Designing a minibinder against a Rothia LysM domain

How does a small protein grip a surface where oily side chains alternate with exposed backbone and acidic groups? It must cover the greasy patches while giving hydrogen-bond partners to the polar atoms it buries. That is the problem posed by this site, built largely from loops and helices, on a LysM peptidoglycan-binding domain-containing protein from Rothia.

Target sequence, possibly one domain of the protein: MQPDFSEDVAATAYTVAPGDSLWSIAEDQLTPDASGAEVLALVHTIWHLNQKTIPTLDTLIFPGQTITLPR

Starting minibinder, 80 residues: QSRRRKYRRALKSLFLNGTIEENFDGLPVTAHAFVEPGDDDDDDKLILQFSAPEGASEEEAEEYKERMKQMLEEKIEELL

A model of the two together, with the target as the first chain:
């Protein structure tokens, strides 16, 4: 096991579940009291991390698809 | 000119950061819709985010997306 010193720059893989959206995925990364603006900012971050498979904000994602999330 | 202003207001009223739950042929779909502003009012874009229903082909998933967009546009038109 190796300690992780760069959690904010580390990315993690997430497998899309049925019913997910980039919005709901971003929402789950934040506290329950996060504002809509904070959720949207994270949606843009996730989108930027996944440009090859999610070229536009309205690109469909699929259950079983792996996307990269910021930590 | 006033129609364009009403359309933009309707989009923002219907949703900034709204969750949409629909049922397409027995498949529940949860989506999130918001408006991304363009260079002027006529360039605002409706963004719809969701995952394809499980078991749907790529073609079926695109059909669900188009049906949901059409339904939202009809609701927006009712506000105009």
């Amino acid at each position: 096991m190796q300690p992780d010193f760069s959690e904010d720059v580390a990315a993690t893989a997430y497998t899309v579940a049925p019913g997910d959206s980039l919005w709901s995925i971003a929402e789950d990364q934040l506290t329950p009291d996060a504002s809509g603006a904070e959720v949207l900012a994270l949606v843009h971050t996730i989108w930027h991390l996944n440009q090859k498979t999610i070229p536009t904000l309205d690109t469909l994602i699929f259950p079983g698809q792996t996307i990269t999330l910021p930590r | 000119q006033s129609r364009r202003r009403k359309y933009r207001r309707a989009l923002k009223s219907l949703f900034l950061n709204g969750t949409i739950e629909e049922n397409f042929d027995g498949l529940p779909v949860t989506a999130h819709a918001f408006v991304e502003p363009g260079d002027d009012d006529d360039d605002d874009k409706l963004i719809l985010q969701f995952s394809a229903p499980e078991g749907a082909s790529e073609e079926e998933a695109e059909e669900y997306k188009e049906r949901m967009k059409q339904m939202l546009e009809e609701k927006i038109e009712e506000l105009l």

Every structure and binding outcome here is a computed prediction, and none comes from an experiment. Each round alters the current lead, the best design so far. Target residues are always called such; all others are the binder's.

1. Problem: Do N17V and K65Y hurt binding? Solution: Yes, they are predicted to hurt it, and the starting design stays. K65, in the second helix, forms a salt bridge and a hydrogen bond with target D58 and rests against target L60, while loop residue N17 has no steady partner. The variant cannot be placed reliably. Losing the positive charge may matter, but neither substitution is tested alone.

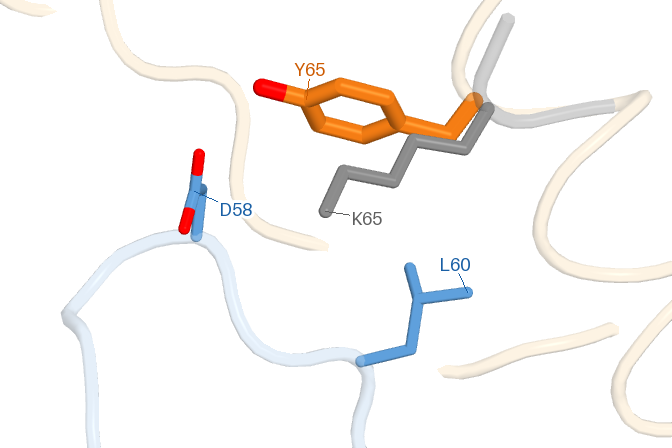
K65Y near target D58 and L60, with the old side chain gray, the new one orange and target residues blue. Only one of the repeated predictions is pictured each time, with dashes for its possible hydrogen bonds; the description keeps to bonds found in a majority of the models.

2. Problem: Is L16G with F50M an upgrade over the current lead? Solution: Yes, it is a predicted upgrade, and both substitutions carry forward. Loop residue 50 still lies against target L60 and gains a backbone-to-backbone hydrogen bond with target I61. Flexible methionine may let the chains approach more closely than a rigid ring does. Position 16 makes no steady contact before or after, though glycine could help by changing its loop's shape.

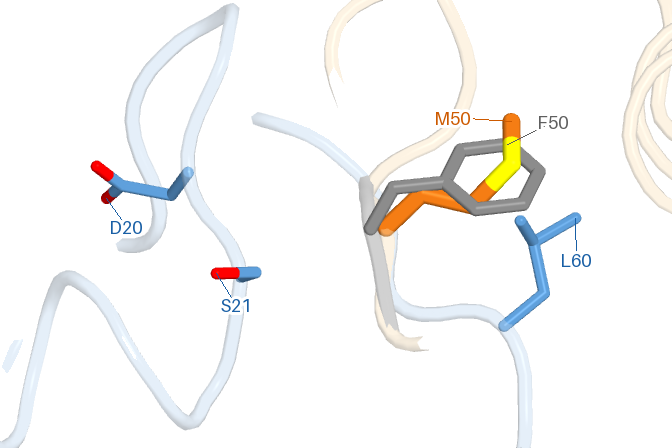
F50M beside target D20, S21 and L60.

3. Problem: Q49L, M50E and E62F: keep or toss? Solution: Toss; predicted binding worsens. Q49, on the third strand, hydrogen-bonds to the backbone of target W23 and L57, whereas leucine offers only nonpolar contact with target W23 and V43. E50 and helix residue F62 both touch target L60, but position 50 loses its bond to target I61, and the neighboring loop hydrogen bonds rearrange. A carboxylate may be poorly suited to lying against leucine.

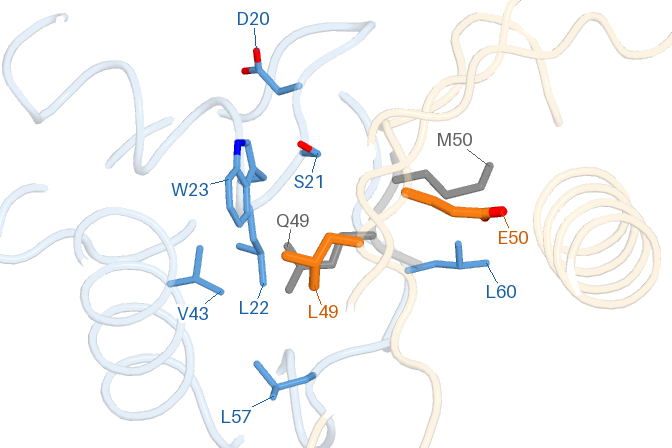
Q49L and M50E among target L22, W23, V43, L57 and L60.

4. Problem: If built, would the I47F, Q49A, E58R, K65R variant beat the current lead? Solution: Probably not; it is predicted to fall short. F47 still meets target L57 and D58, R58 meets target F62, and R65 bonds to the backbone of target D58. Alanine at 49, however, hardly reaches the target, and M50 and S51 each lose a hydrogen bond. These losses together may explain the decline.

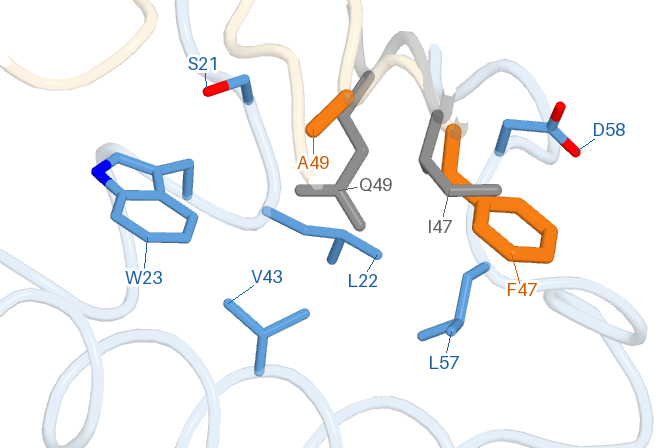
Q49A and I47F near target L22, W23, L57 and D58.

5. Problem: Do F34V, M50I, S51L and K65W hurt binding? Solution: Yes, predicted binding suffers badly. No dependable complex emerges, so only the old contacts offer clues. Valine is probably too short to span target W23 and L40 as F34 does, and leucine lacks the hydroxyl that S51 offers the backbone of target G19 and D20. The residues facing target L60 and D58 also change, so the blame cannot be divided.

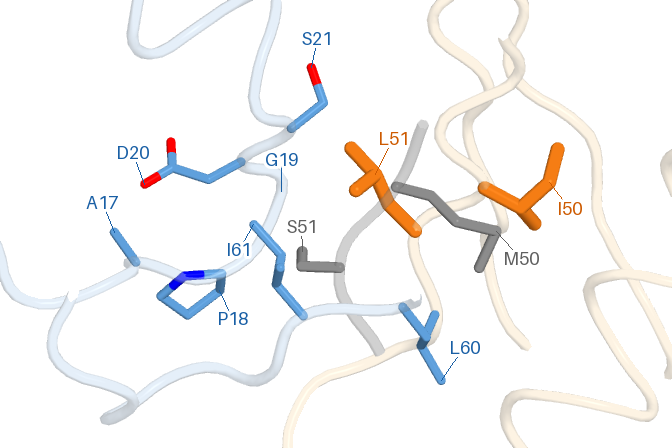
S51L and M50I, laid onto the earlier design's pose, near target G19, D20, L60 and I61.

6. Problem: Are N17K, G18L, E54P and A61G an upgrade? Solution: Yes, predicted binding improves, and all four join the current lead. K17 now lies against target W23 and forms a salt bridge with target E27, a natural fit for a hydrocarbon chain with a positive tip. P54 keeps the contact with target P18 and may stiffen its loop. L18 has no steady partner, and G61 only grazes target L60. Elsewhere, H32 gains a hydrogen bond to target S21 and E62 leaves target L60. Lysine is a plausible but unproven source of the gain.

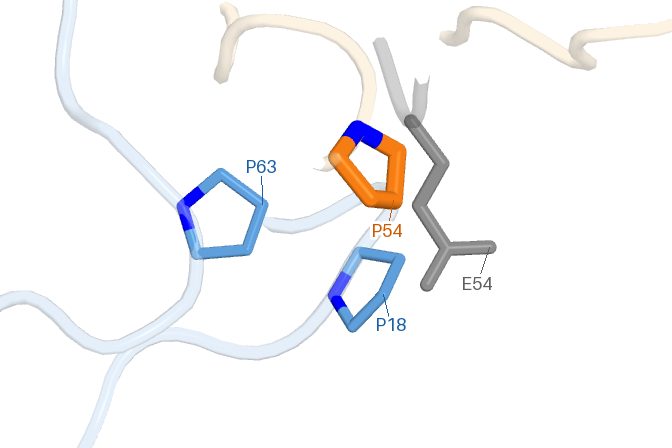
E54P beside target P18 and P63.

7. Problem: V35S and A52L: keep or toss? Solution: Toss; modelled binding weakens. Loop residue 52 retains its backbone bond to target I61 and its contacts with target L60 and F62, while strand residue 35 still just brushes target L40. E36 and I47 lose contact with target L57 and D58 respectively, but gains include a salt bridge from K69 to target D58. These mixed changes do not clearly explain the result.

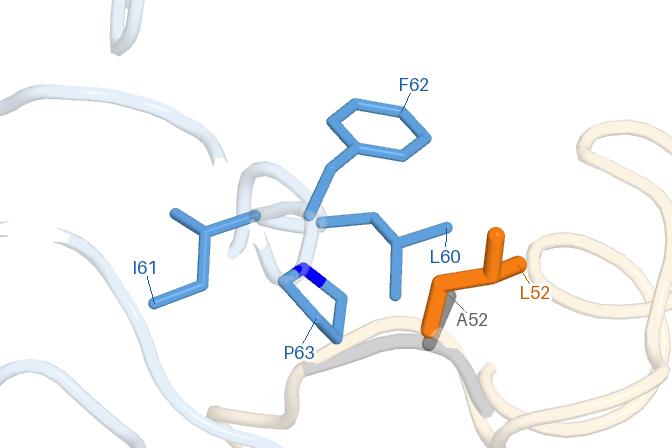
A52L against target L60, I61, F62 and P63.

8. Problem: Would a variant carrying K17N, H32G and S51A beat the current lead? Solution: Probably not; it is expected to fall far short. Asparagine trades the salt bridge with target E27 for a hydrogen bond and leaves target W23. Glycine, on the second strand, loses histidine's bond to target S21. Alanine keeps the backbone pairing with target D20 but lacks serine's hydroxyl bonds. New hydrogen bonds from T30 and Q49 apparently cannot compensate.

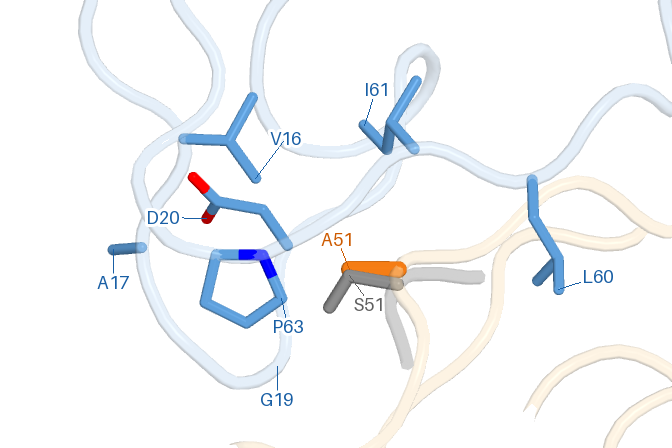
S51A near target G19, D20 and I61.

9. Problem: Do Q49W, A52V and A56L hurt binding? Solution: Yes, the predicted damage is large. The variant has no convincing placement. All three side chains grow: one beside target L22 and W23, and two in the loop near target F62. Crowding is a reasonable inference, particularly where tryptophan replaces a glutamine that already reaches the target's backbone.

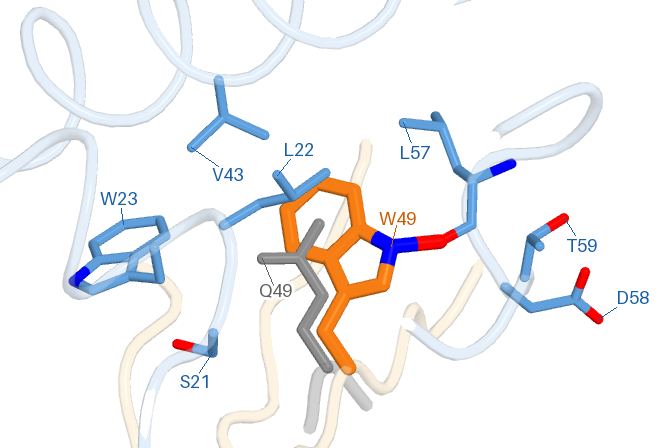
Q49W among target L22, W23, V43 and L57.

10. Problem: Are F15L, I47L and M50W an upgrade? Solution: No, they are a steep predicted downgrade. In the current lead, helix residue F15 is peripheral, I47 covers target L57 and D58, and M50 pairs with the backbone of target I61. A bulky indole might obstruct that pairing, but the new complex is too uncertain to show this.

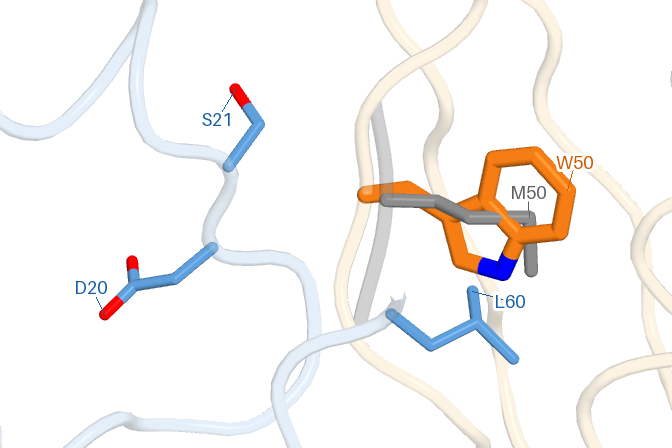
M50W beside target D20, S21 and L60.

11. Problem: F34Y, E36Y, S51D and K65F: keep or toss? Solution: Toss; computed binding worsens sharply. No reliable arrangement is found. Aspartate at 51 would bring negative charge near target D20 and cannot donate hydrogen bonds as serine does. Phenylalanine cannot reproduce lysine's bond to target D58, and the tyrosines may disturb the second strand's fit against target L40 and H44.

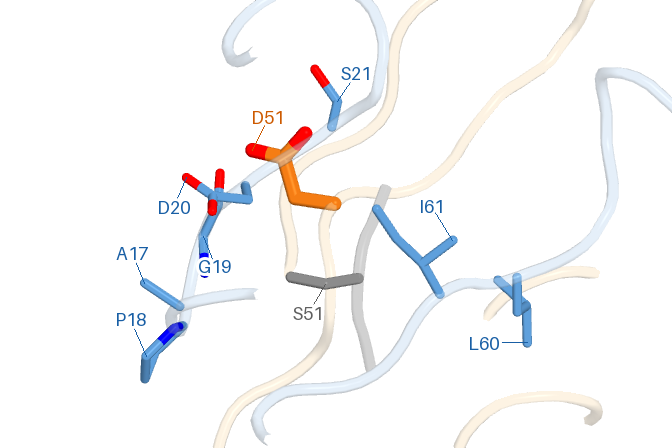
S51D near target G19, D20 and I61.

12. Problem: Assuming the E36Q, I47Q, E58M, K65S variant were built, would it beat the current lead? Solution: Probably not; its predicted binding is far poorer. Its position on the target is unresolved. E36, I47 and K65 together hold target L57 and D58, so a polar residue at 47 and a short one at 65 could undermine the same patch. What methionine does beside target F62 is unknown.

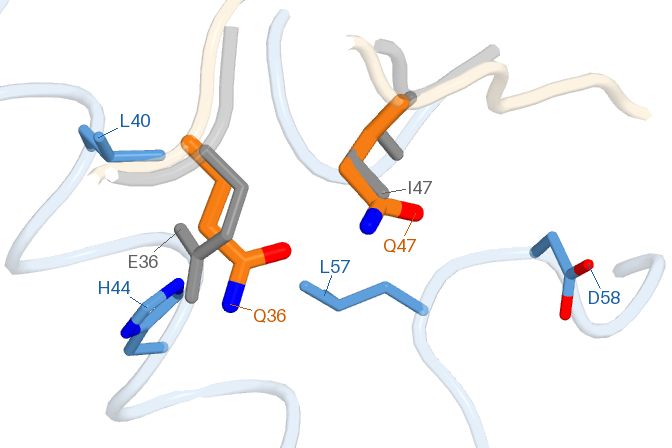
E36Q and I47Q near target L40, H44, L57 and D58.

13. Problem: Do G16I, H32L, P37T and Q49Y hurt binding? Solution: Yes, modelled binding drops steeply. L32 touches target W23 but cannot hydrogen-bond to target S21, and Y49 exchanges glutamine's hydrogen bonds for contact with target W23 and V43. Neither I16 nor T37 has a steady partner. Positions 34 and 37 release target L40, and E36 releases target H44 and L57, suggesting that this edge of the interface lifts away.

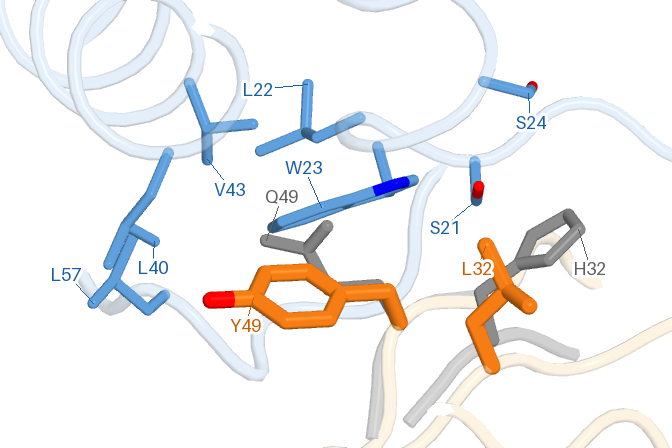
Q49Y and H32L around target S21, W23, V43 and L57.

14. Problem: Is F34M with A56G an upgrade? Solution: No, it is a major predicted downgrade. The variant yields no trustworthy complex. F34 spans target W23 and L40, while A56 merely skims target F62. Loss of the broad aromatic face is the likelier cause, although glycine could also loosen its loop.

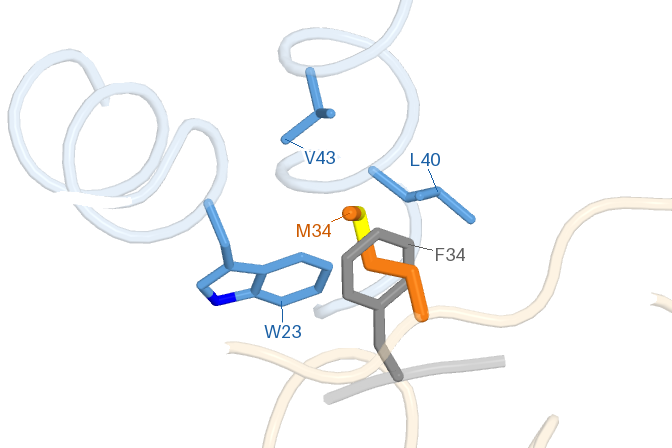
F34M beside target W23, L40 and V43.

15. Problem: H32S and S51H: keep or toss? Solution: Toss; expected binding is much worse. The swap leaves the binder's placement uncertain. Serine at 32 may be too short to reach target S21, and histidine at 51 too large to nestle against target G19 and D20. Both can form hydrogen bonds, but only at the right distance.

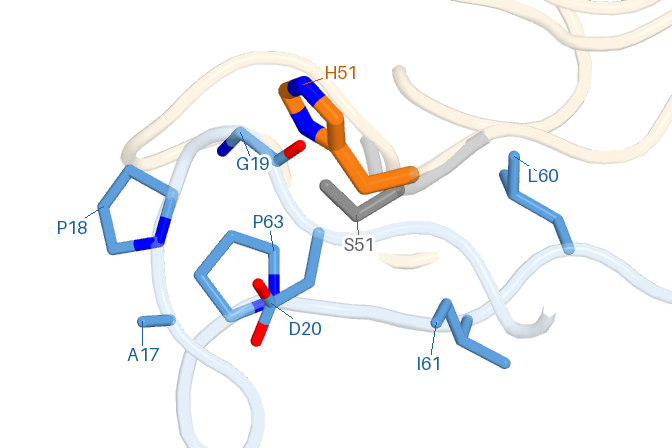
S51H near target G19, D20, I61 and P63.

16. Problem: If built, would the S51R, A52Y, E58I variant beat the current lead? Solution: Probably not; it is predicted to trail far behind. S51 and A52 pair with the backbone of target D20 and I61 respectively, and helix residue E58 meets target F62. Large side chains at 51 and 52 could force the backbones apart, though no credible complex is available to check.

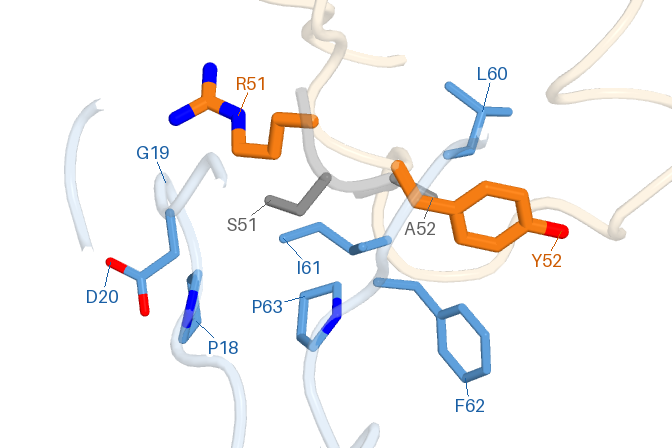
S51R and A52Y among target G19, D20, I61 and F62.

17. Problem: Do E36D, I47P and S57E hurt binding? Solution: Yes, severely, according to the prediction. The new contacts cannot be read reliably. Aspartate shortens the side chain that reaches target H44, and proline, lacking an amide hydrogen, may distort the strand facing target L57 and D58. Loop residue S57 has only a glancing contact with target F62 to lose.

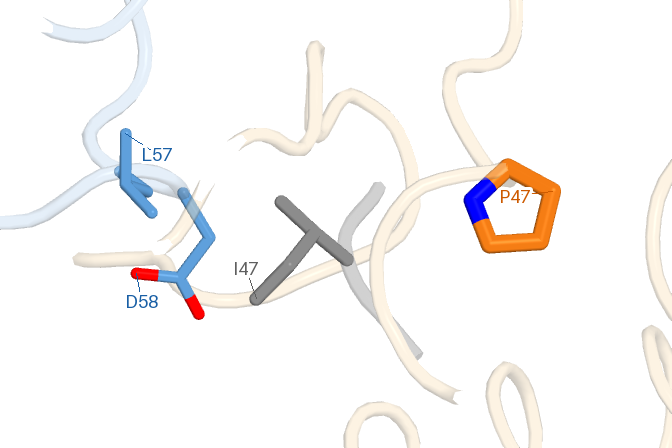
I47P, laid onto the earlier design's pose, beside target L57 and D58.

18. Problem: Is G16E with K17N an upgrade? Solution: No, it is a predicted downgrade. E16 only brushes target W23, G36 and A37. N17 loses the salt bridge to target E27 and most of the contact with target W23. This supports a role for lysine, although replacing the flexible glycine with an acid may also contribute.

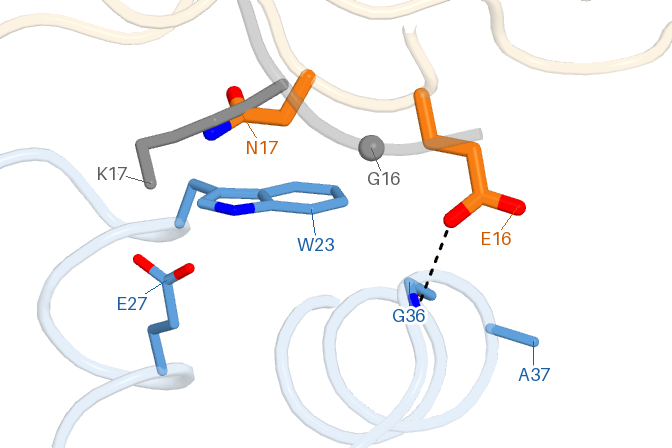
K17N and G16E near target W23, E27, G36 and A37.

19. Problem: P28T, T30I and Q49V: keep or toss? Solution: Keep all three; predicted binding improves. On the second strand, I30 settles against target G19, which threonine scarcely reaches, while T28 has no steady contact. V49 rests on target S21, giving up the bonds to target W23 and L57, and S51 loses its bond to target G19. Added nonpolar contact and valine's preference for strands may outweigh those losses, as might removing a strand proline. No substitution can be credited alone.

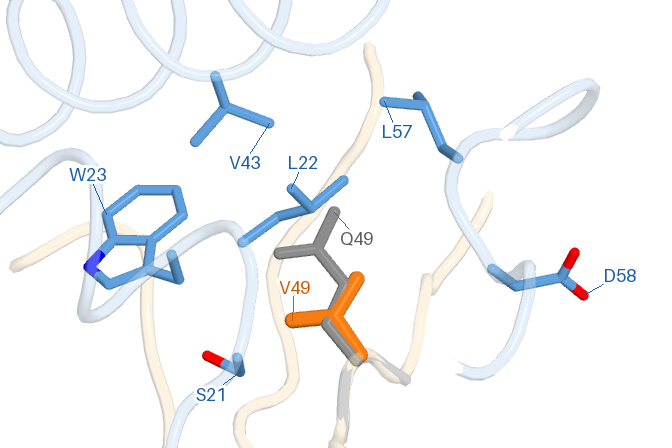
Q49V among target S21, L22, W23 and L57.

The best design combines rounds 2, 6 and 19. Its interface is modelled with confidence, and its predicted binding is far better than the starting design's.

Final sequence: QSRRRKYRRALKSLFGKLTIEENFDGLTVIAHAFVEPGDDDDDDKLILVMSAPPGASEEEGEEYKERMKQMLEEKIEELL

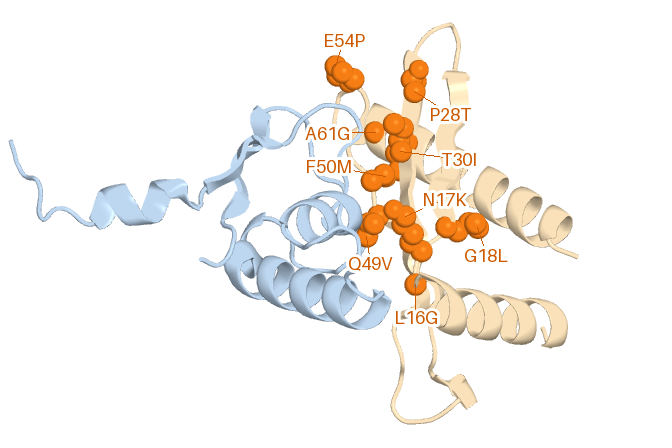
The whole final complex, with the target pale blue, the binder pale orange and side chains that differ from the start as orange spheres.

The predictions favor a binder whose loop at 50 to 52 pairs with the backbone of target D20 and I61, using flexible methionine, serine and small alanine. Every variant replacing S51 fares far worse, though always alongside other substitutions. On the strands, they favor aromatic F34 across target W23 and L40, branched nonpolar residues at 30, 47 and 49, and hydrogen bonds from H32 and E36 to target S21 and H44. Around these, K17 and K65 supply positive charges for target E27 and D58, while P37, P54 and E58 cover target L40, P18 and F62.

The predictions disfavor large rings at 49 and 50, bulk at 51 and 52, acids at 50 or 51, and replacing F34 or either of those lysines. Because every round changes several residues, these preferences are firmest where different combinations point the same way.